Q: The target is a Prolixibacter dinitrogenase iron-molybdenum cofactor biosynthesis domain-containing protein: MKTIITSKGSELTALFEKRFGRAAYYCIYDENSESISFIPNEQANAHGGAGTNAAGKMLELGIERIVSGDIGPKAKDVLEKFDVEMISLTDTGQTIEQIIRQLKTK

The starting nanobody, numbered sequentially, is: QVKLEESGGGLVQAGGSLRLSCAASGRTSSIKSMGWFRQTPGKERELVAAIDWDSGSTHYADSVKGRFTISRDNAKSTVYLQMNSLKPEDTAVYYCAARHRVERTTYWGPGTQVTVSS

Predicted structure:
């Protein structure tokens, strides 16, 4: 399963970012290979459509699950049509590494 | 597996219309949804329109809303994009995508060029 976690930075010690379309980075966690990588979000500063552009990016990357906080209704509509699982977190004080550990125990 | 092939691209003047088609073959009974994406050189691929295969509900990018219409023919395993009131900004390679329900993977076509001249 490929999971995206919205991140404020490009390292495992980075903090979770609750904004889906405006996150500075996306952490890609592939459960099958246990690989972790980070990509920058080139749409973070877009003047409009950041959430739906981010949803389209998830489909291009083959993402099956998103861990974020604030996903707008238009982005949700796209993600639901393409059967992408969405997990919303309210605790913004966690690191990416802490979130990955929580995903592994489930 | 699902294979996708786009057709209908070409050169058109601003204000004109084109109709894109994407035929799906292979294991088409497990398609969840289909859509159209577009890409210009040096930019990321962006969503244009999507349609849920079963319900027919649609989604459009704000930049094409009111000008483009996505539709489907389930019997032919084909999705269409009717593009009206075309602008030079619509110039891109247009890619068909299909989401597989069971595998949760996205299949892509090879793309078709649409060029809108001013």
């Amino acid at each position: 399963m490929k999971t995206i976690i919205t991140s404020k930075g490009s390292e495992l010690t980075a903090l979770f970012e609750k904004r889906f379309g405006r996150a500075a980075y996306y952490c890609i966690y592939d459960e099958n290979s246990e690989s972790i990588s980070f990509i920058p979000n080139e749409q973070a500063n877009a003047h409009g459509g950041a959430g739906t552009n981010a949803a389209g990016k998830m489909l291009e990357l083959g993402i099956e699950r998103i861990v974020s906080g604030d996903i707008g209704p238009k982005a949700k509509d796209v993600l639901e049509k393409f059967d992408v699982e969405m997990i919303s977190l309210t605790d913004t004080g966690q690191t990416i590494e802490q979130i990955i550990r929580q995903l592994k125990t489930k | 597996q699902v294979k996708l092939e786009e057709s209908g691209g070409g050169l058109v003047q601003a204000g004109g219309s084109l109709r894109l088609s994407c035929a799906a073959s292979g294991r088409t009974s497990s398609i969840k949804s289909m859509g159209w994406f577009r890409q210009t050189p040096g930019k990321e691929r962006e969503l244009v329109a999507a349609i849920d295969w079963d319900s027919g509900s649609t989604h459009y990018a704000d930049s094409v809303k009111g000008r483009f219409t996505i539709s489907r023919d389930n019997a032919k395993s084909t999705v269409y994009l009717q593009m009206n009131s075309l602008k030079p900004e619509d110039t891109a390679v247009y890619y068909c995508a299909a989401r597989h329900r069971v595998e949760r993977t996205t299949y892509w076509g090879p793309g078709t060029q649409v060029t809108v001249s001013s």

A: All structures and changes in binding here are predictions, not measurements.

Q: The first round is M34F/H59Q. The binder's Met34 grazes the target's Phe82, while its His59, in CDR2, lies against target Lys74, Val78 and Lys81 and hydrogen-bonds to Asp77. Would this variant be expected to outcompete the starting design?

A: Plausibly it would, so both replacements stay. Gln59 keeps those contacts except Lys81, and the backbone of binder Tyr60 gains a hydrogen bond to target Lys74. Phe34 makes little contact, so a better fit of glutamine against this helix may be the reason, though neither replacement is isolated.

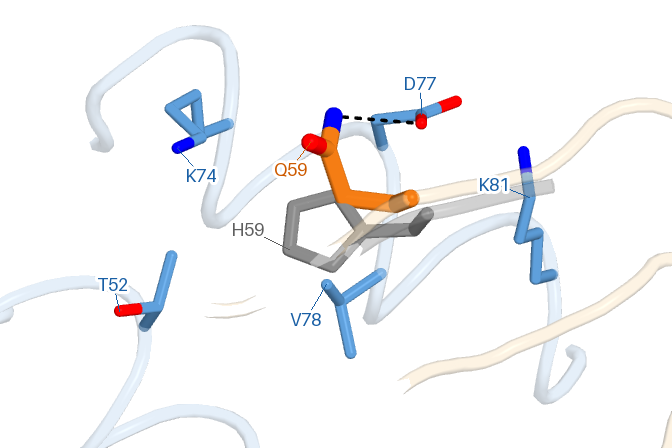
H59Q near target Lys74, Asp77 and Val78, with the old side chain gray, the new one orange and target residues blue. The close-ups each come from a single predicted structure, whose polar contacts are dashed; the discussion ignores those that don't recur across predictions.

Q: Binder Phe34 skims target Phe82, and Arg104 in CDR3 skims target Glu64, Asp83 and Glu85. Is predicted binding better after F34N/R104L?

A: No, it is predicted to be worse. Leu104 rests on target Glu64, but the binder's Tyr60 hydrogen bond disappears. Removing a positive charge beside acidic residues may hurt, as may making position 34 polar.

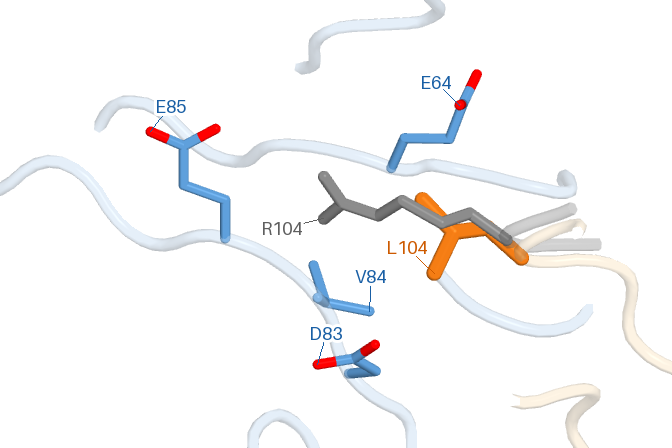
R104L beside target Glu64, Asp83 and Glu85.

Q: In CDR1, Ser33 touches target Lys81 and hydrogen-bonds to its backbone; in CDR2, Ala50 meets target Phe82. Is S33E/A50Y predicted to bind more weakly or more strongly than the best design so far?

A: Much more weakly, most likely. No reliable binding arrangement emerges, perhaps because the larger side chains crowd this patch.

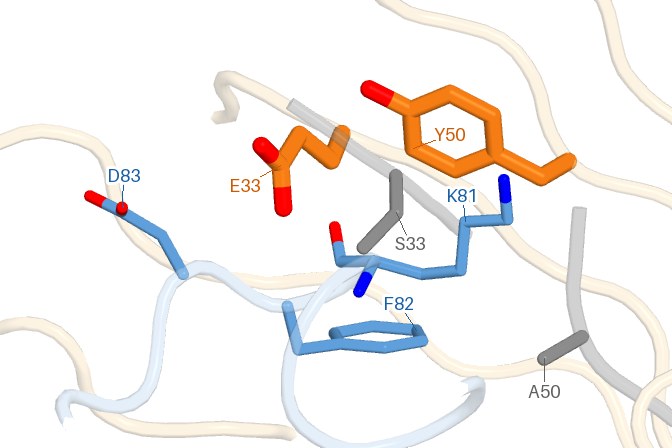
S33E/A50Y beside target Lys81, Phe82 and Asp83.

Q: Binder Ser55 has no lasting contact, Thr58 brushes target Asp77 and Lys81, and Thr106 in CDR3 brushes target Leu59. Is S55D/T58S/T106I beneficial, detrimental or neutral?

A: Highly beneficial in the prediction, and all three carry forward. Ile106 settles against target Leu59 and Phe82, although binder Ala50 loosens from Phe82. Asp55 and Ser58 add no contacts, so covering that hydrophobic patch is the likeliest explanation, though unproven.

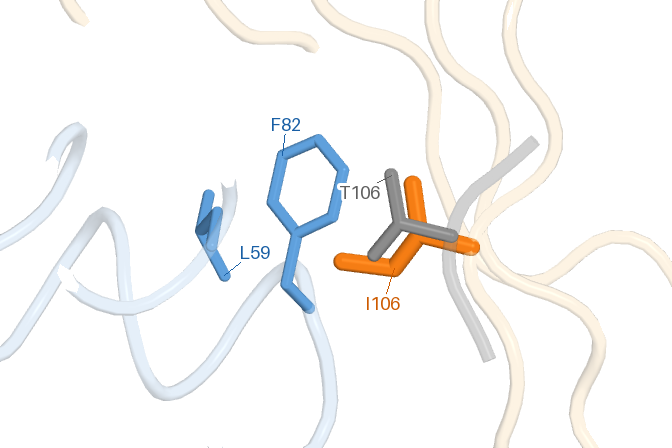
T106I beside target Leu59 and Phe82.

Q: Binder Gly35 and Ala50 now only graze target Phe82, with Ala50 also near target Lys81. Would G35T/A50V be expected to outcompete the best design so far?

A: Plausibly not; they look evenly matched, and the pair is dropped. Thr35 reaches target Leu59 and Phe82, and Val50 meets target Val78, Lys81 and Phe82. Binder Leu47 shifts from target Val78 to Gly56 and Phe82. The added contacts bring no evident benefit.

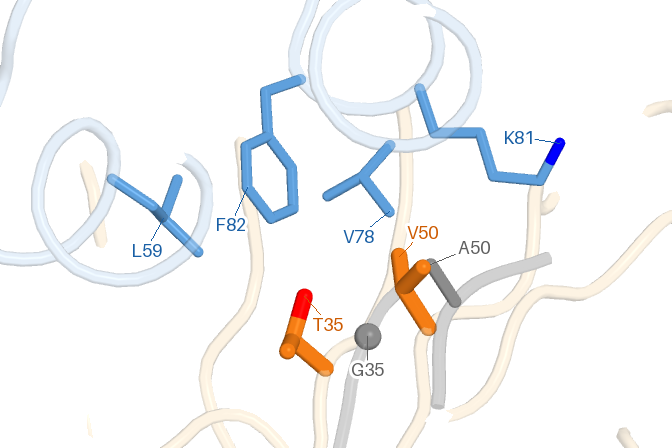
G35T/A50V among target Leu59, Val78, Lys81 and Phe82.

Q: Binder Ser33 contacts target Lys81 and Phe82. Binder Lys32 and Asp52 skim that lysine, and Lys32 also skims target Glu80 and Asp83. Is modelled binding better after K32V/S33P/D52E?

A: No, it is predicted to be far worse, with no convincing placement on the target. Proline removes serine's hydroxyl and may distort CDR1, but the other replacements could contribute.

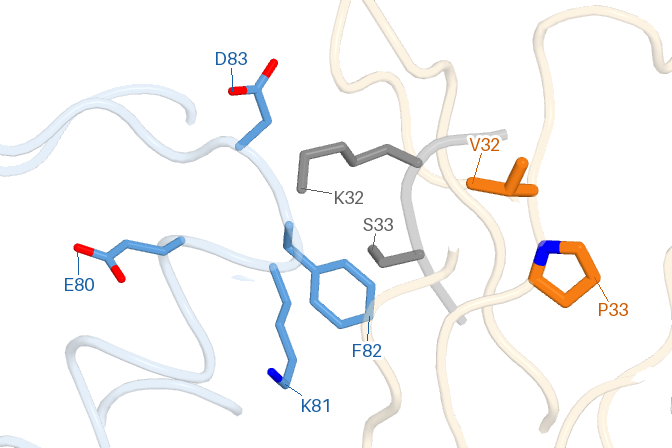
K32V/S33P laid onto the earlier design's pose, near target Glu80, Lys81, Phe82 and Asp83.

Q: Binder Ser33 bonds to the target's Lys81 backbone, while Gln59 touches target Lys74 and Val78 and bonds to Asp77. Is S33A/Q59H expected to bind more weakly or more strongly?

A: More weakly, most likely. Ala33 still lies against target Lys81 and Phe82, and binder Lys32 takes over the backbone bond. His59 touches target Thr52 and Val78 but lacks the Asp77 bond, a plausible cost.

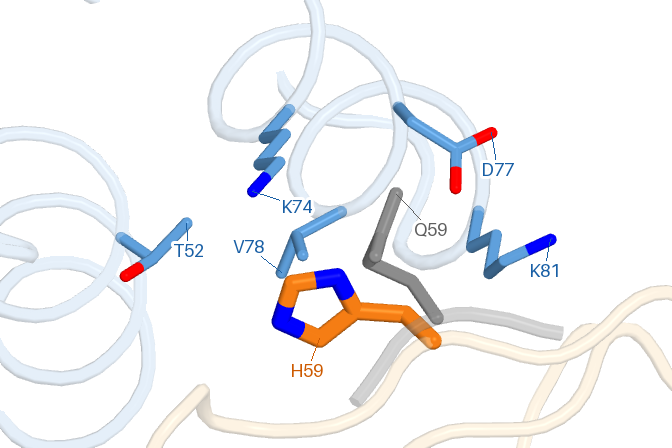
Q59H among target Thr52, Lys74, Asp77 and Val78.

Q: Binder Gln59 bonds to target Asp77, Arg99 in CDR3 bonds to the target's Phe82 backbone, and Arg104 now forms a salt bridge with target Glu64. Which label fits Q59Y/R99I/R104N: beneficial, detrimental or neutral?

A: Severely detrimental, as modelled. The complex is too uncertain to assign contacts, but disturbing all those polar links together is probably costly.

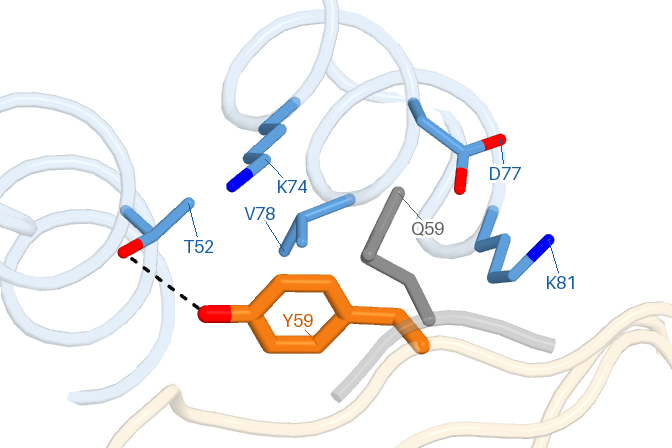
Q59Y near target Lys74, Asp77 and Val78.

Q: Binder Ser33 sits against target Lys81 and Phe82, which Ala50 only brushes. Would S33W/A50E be predicted to outcompete the best design so far?

A: No, plausibly it would lose by a wide margin. With no dependable arrangement to inspect, the suspects are tryptophan's bulk and a charge beside the target's hydrophobic Phe82.

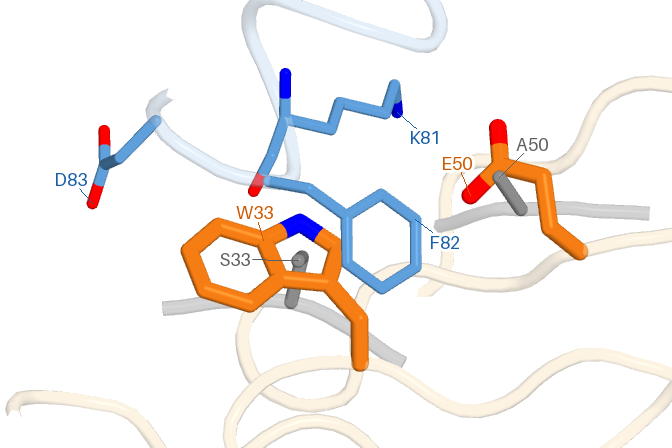
S33W/A50E beside target Lys81, Phe82 and Asp83.

Q: Binder Ser33 and Ser57 both hydrogen-bond to target Lys81, and binder Asp52 grazes it. Is computed binding better after S33K/D52F/S57Y?

A: No, it is expected to be far worse, and the variant's position on the target is unresolved. Larger residues may crowd Lys81, while the more positive charge may repel it.

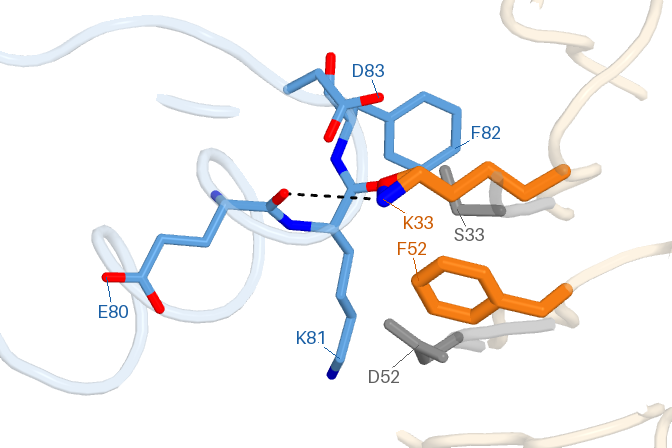
S33K/D52F near target Glu80, Lys81 and Phe82.

Q: Binder Gly35 lightly touches target Phe82, as Asp52 does target Lys81. Is G35D/D52N predicted to bind more weakly or more strongly?

A: Far more weakly, most likely, with no trustworthy complex. Asp35 may bury a charge against a hydrophobic patch, while Asn52 gives up a charge that could attract the lysine.

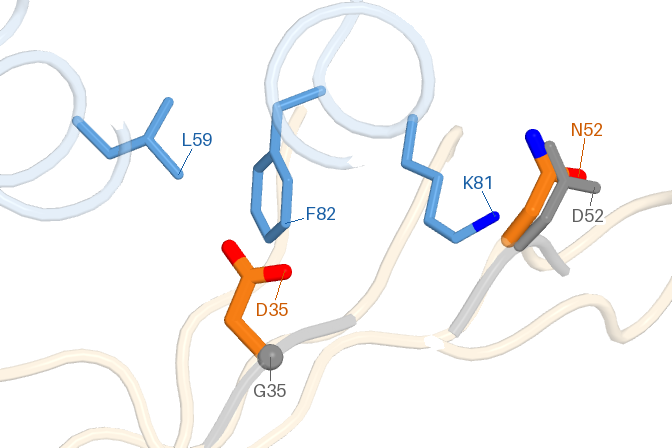
G35D/D52N laid onto the earlier design's pose, near target Leu59, Lys81 and Phe82.

Q: Binder Phe34 skims target Phe82, and Ser58 skims target Asp77 and Lys81. Is F34P/S58K beneficial, detrimental or neutral?

A: Strongly detrimental, by prediction, and the new contacts cannot be placed. Proline might strain the binder's backbone, and Lys58 might repel target Lys81.

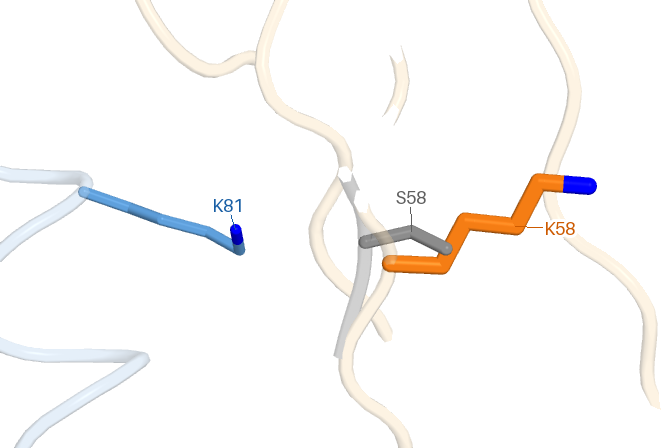
S58K beside target Lys81.

Q: S33I/S57A replaces both binder serines that hydrogen-bond to target Lys81. Would it be expected to outcompete the best design so far?

A: No, plausibly it would lose badly, and it finds no clear seat on the target. Neither new side chain can hydrogen-bond, and branched isoleucine may be too large at 33.

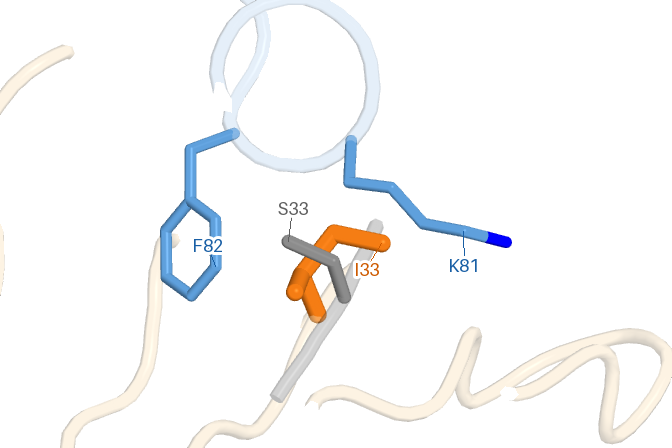
S33I beside target Lys81 and Phe82.

Q: Binder Lys32 brushes target Glu80, Lys81 and Asp83, and Ser57 bonds to that lysine. Is predicted binding better after K32Y/S57N?

A: No, it is computed to be much worse, with the geometry left uncertain. Losing a positive charge near acidic residues could matter, as could disturbing the serine's bond.

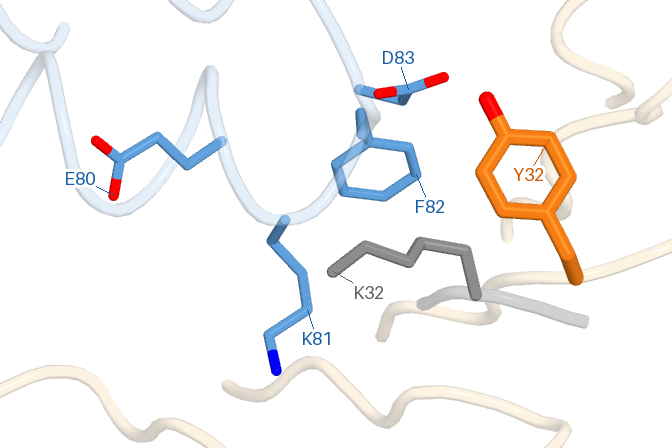
K32Y near target Glu80, Lys81 and Asp83.

Q: Binder Ser57 bonds to target Lys81, while Ser58 only edges up to target Asp77 and Lys81. Is S57E/S58D expected to bind more weakly or more strongly?

A: Much more weakly, most likely. Glu57 keeps a backbone hydrogen bond with Lys81 but puts negative charge near target Asp77, and binder Gln59 loses its bond there. Repulsion probably outweighs any attraction to the lysine.

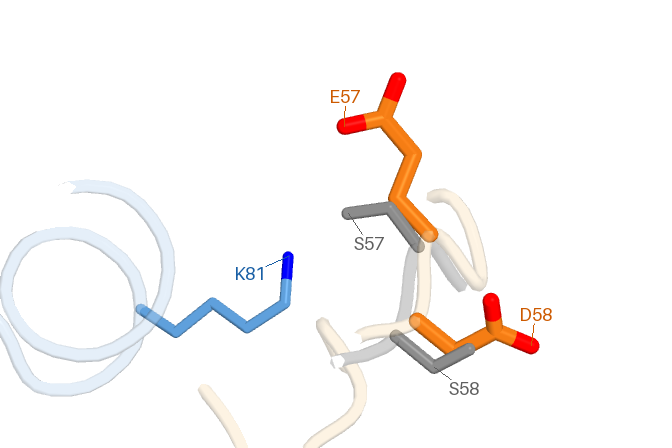
S57E/S58D beside target Lys81.

Q: Binder Ser33 and Arg99 both touch target Phe82, and bond to the backbones of target Lys81 and Phe82, respectively. Is S33A/R99K beneficial, detrimental or neutral?

A: Beneficial in the prediction, and this becomes the best design so far. Ala33 keeps the packing, and Lys99 keeps arginine's contacts. Binder Lys32 now touches target Lys81 and bonds to its backbone, while the binder's Ser57 backbone also bonds to Lys81. This rearrangement may more than repay the lost hydroxyl, though S33A also appears in a losing pair and cannot take sole credit.

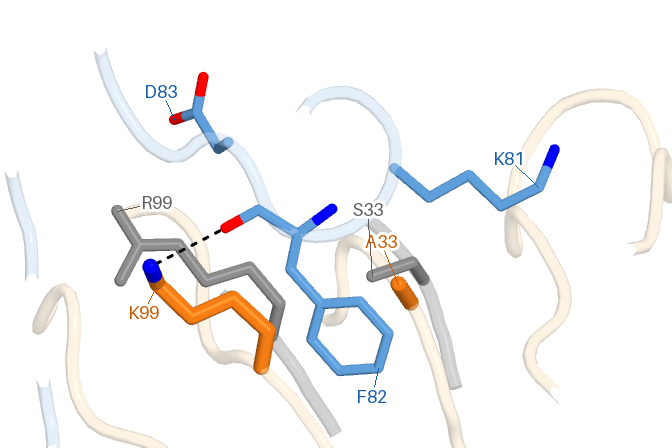
S33A/R99K beside target Lys81, Phe82 and Asp83.

Q: Binder Ser58 grazes target Asp77 and Lys81, and Gln59 contacts target Lys74, Asp77 and Val78. Would S58T/Q59H be predicted to outcompete that design?

A: No, plausibly it would lose. Thr58 remains peripheral, while His59 again meets target Thr52 and Val78 without bonding to Asp77. The repeated pattern suggests that glutamine suits this position better.

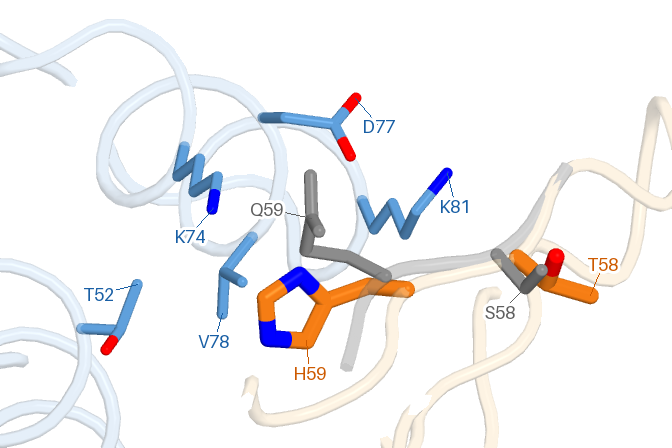
S58T/Q59H near target Thr52, Asp77, Val78 and Lys81.

Q: Binder Ala33 rests on target Lys81 and Phe82, and Phe34 hardly reaches the latter. Is predicted binding better after A33L/F34P?

A: No, it is modelled as worse. Pro34 meets target Phe82, and binder Lys32 gains a salt bridge to target Asp83. However, Leu33 has no lasting contact, and the binder's Ser57 backbone bond is lost, suggesting a looser hold on target Lys81.

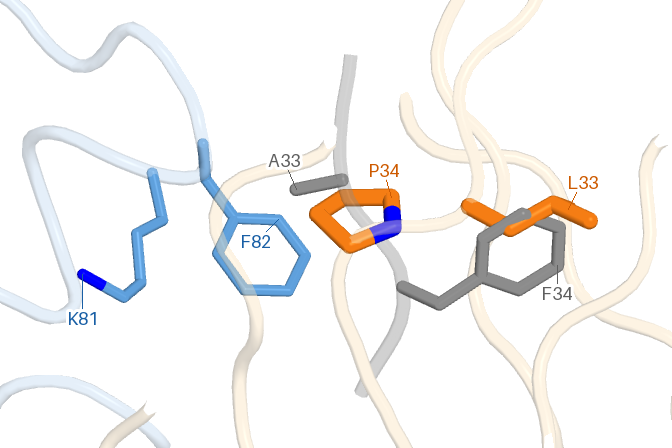
A33L/F34P beside target Lys81 and Phe82.

Q: Binder Phe34 skims target Phe82, while Lys99 lies against it and bonds to its backbone. Is F34M/K99Y predicted to bind more weakly or more strongly?

A: Probably neither; the designs are roughly equal, so the pair is not kept. Met34 stays marginal, and Tyr99 loses the bond but contacts target Phe82 and Asp83. New packing of binder Ala50 and Ile106 against Phe82, plus a salt bridge from binder Lys32 to Asp83, may compensate.

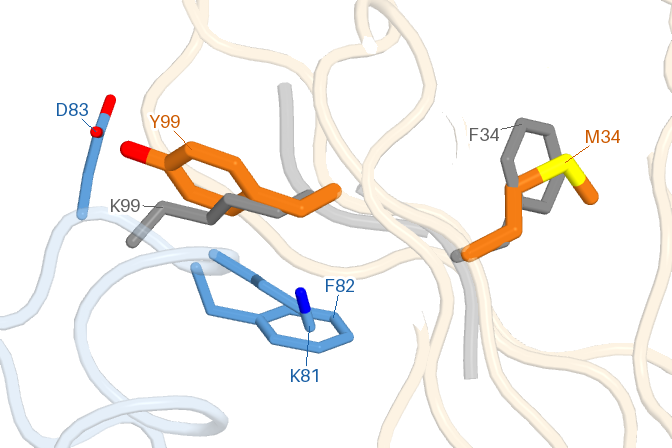
F34M/K99Y beside target Lys81, Phe82 and Asp83.

Q: Which design is best overall?

A: The one carrying S33A/M34F/S55D/T58S/H59Q/R99K/T106I, with a confidently modelled interface and far better predicted binding than the start: QVKLEESGGGLVQAGGSLRLSCAASGRTSSIKAFGWFRQTPGKERELVAAIDWDDGSSQYADSVKGRFTISRDNAKSTVYLQMNSLKPEDTAVYYCAAKHRVERTIYWGPGTQVTVSS

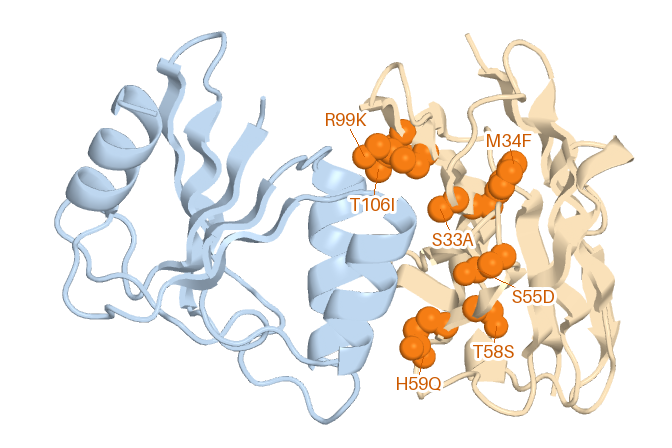
The final complex, with the target pale blue, the binder pale orange and side chains that differ from the start as orange spheres.

Q: What does this target want from a binder?

A: The predictions favor a close fit around target Lys81 and Phe82: a small residue at binder position 33, hydrogen bonds from Lys32 and Ser57, and a long side chain such as lysine at 99. They also favor binder Gln59 facing target Asp77, hydrophobic Ile106 on target Leu59, and positive Arg104 by target Glu64. In the framework, the unvaried Phe37, Leu47 and Trp108 supply packing, while Glu44 and Asp62 pair with target Lys57 and Lys74.

The predictions disfavor bulk at binder position 33, proline at 33 or 34, acids at 35 or 50 beside the hydrophobic patch, and acids at 57 and 58 near target Asp77. Because every round combines replacements, each single-position preference remains an inference.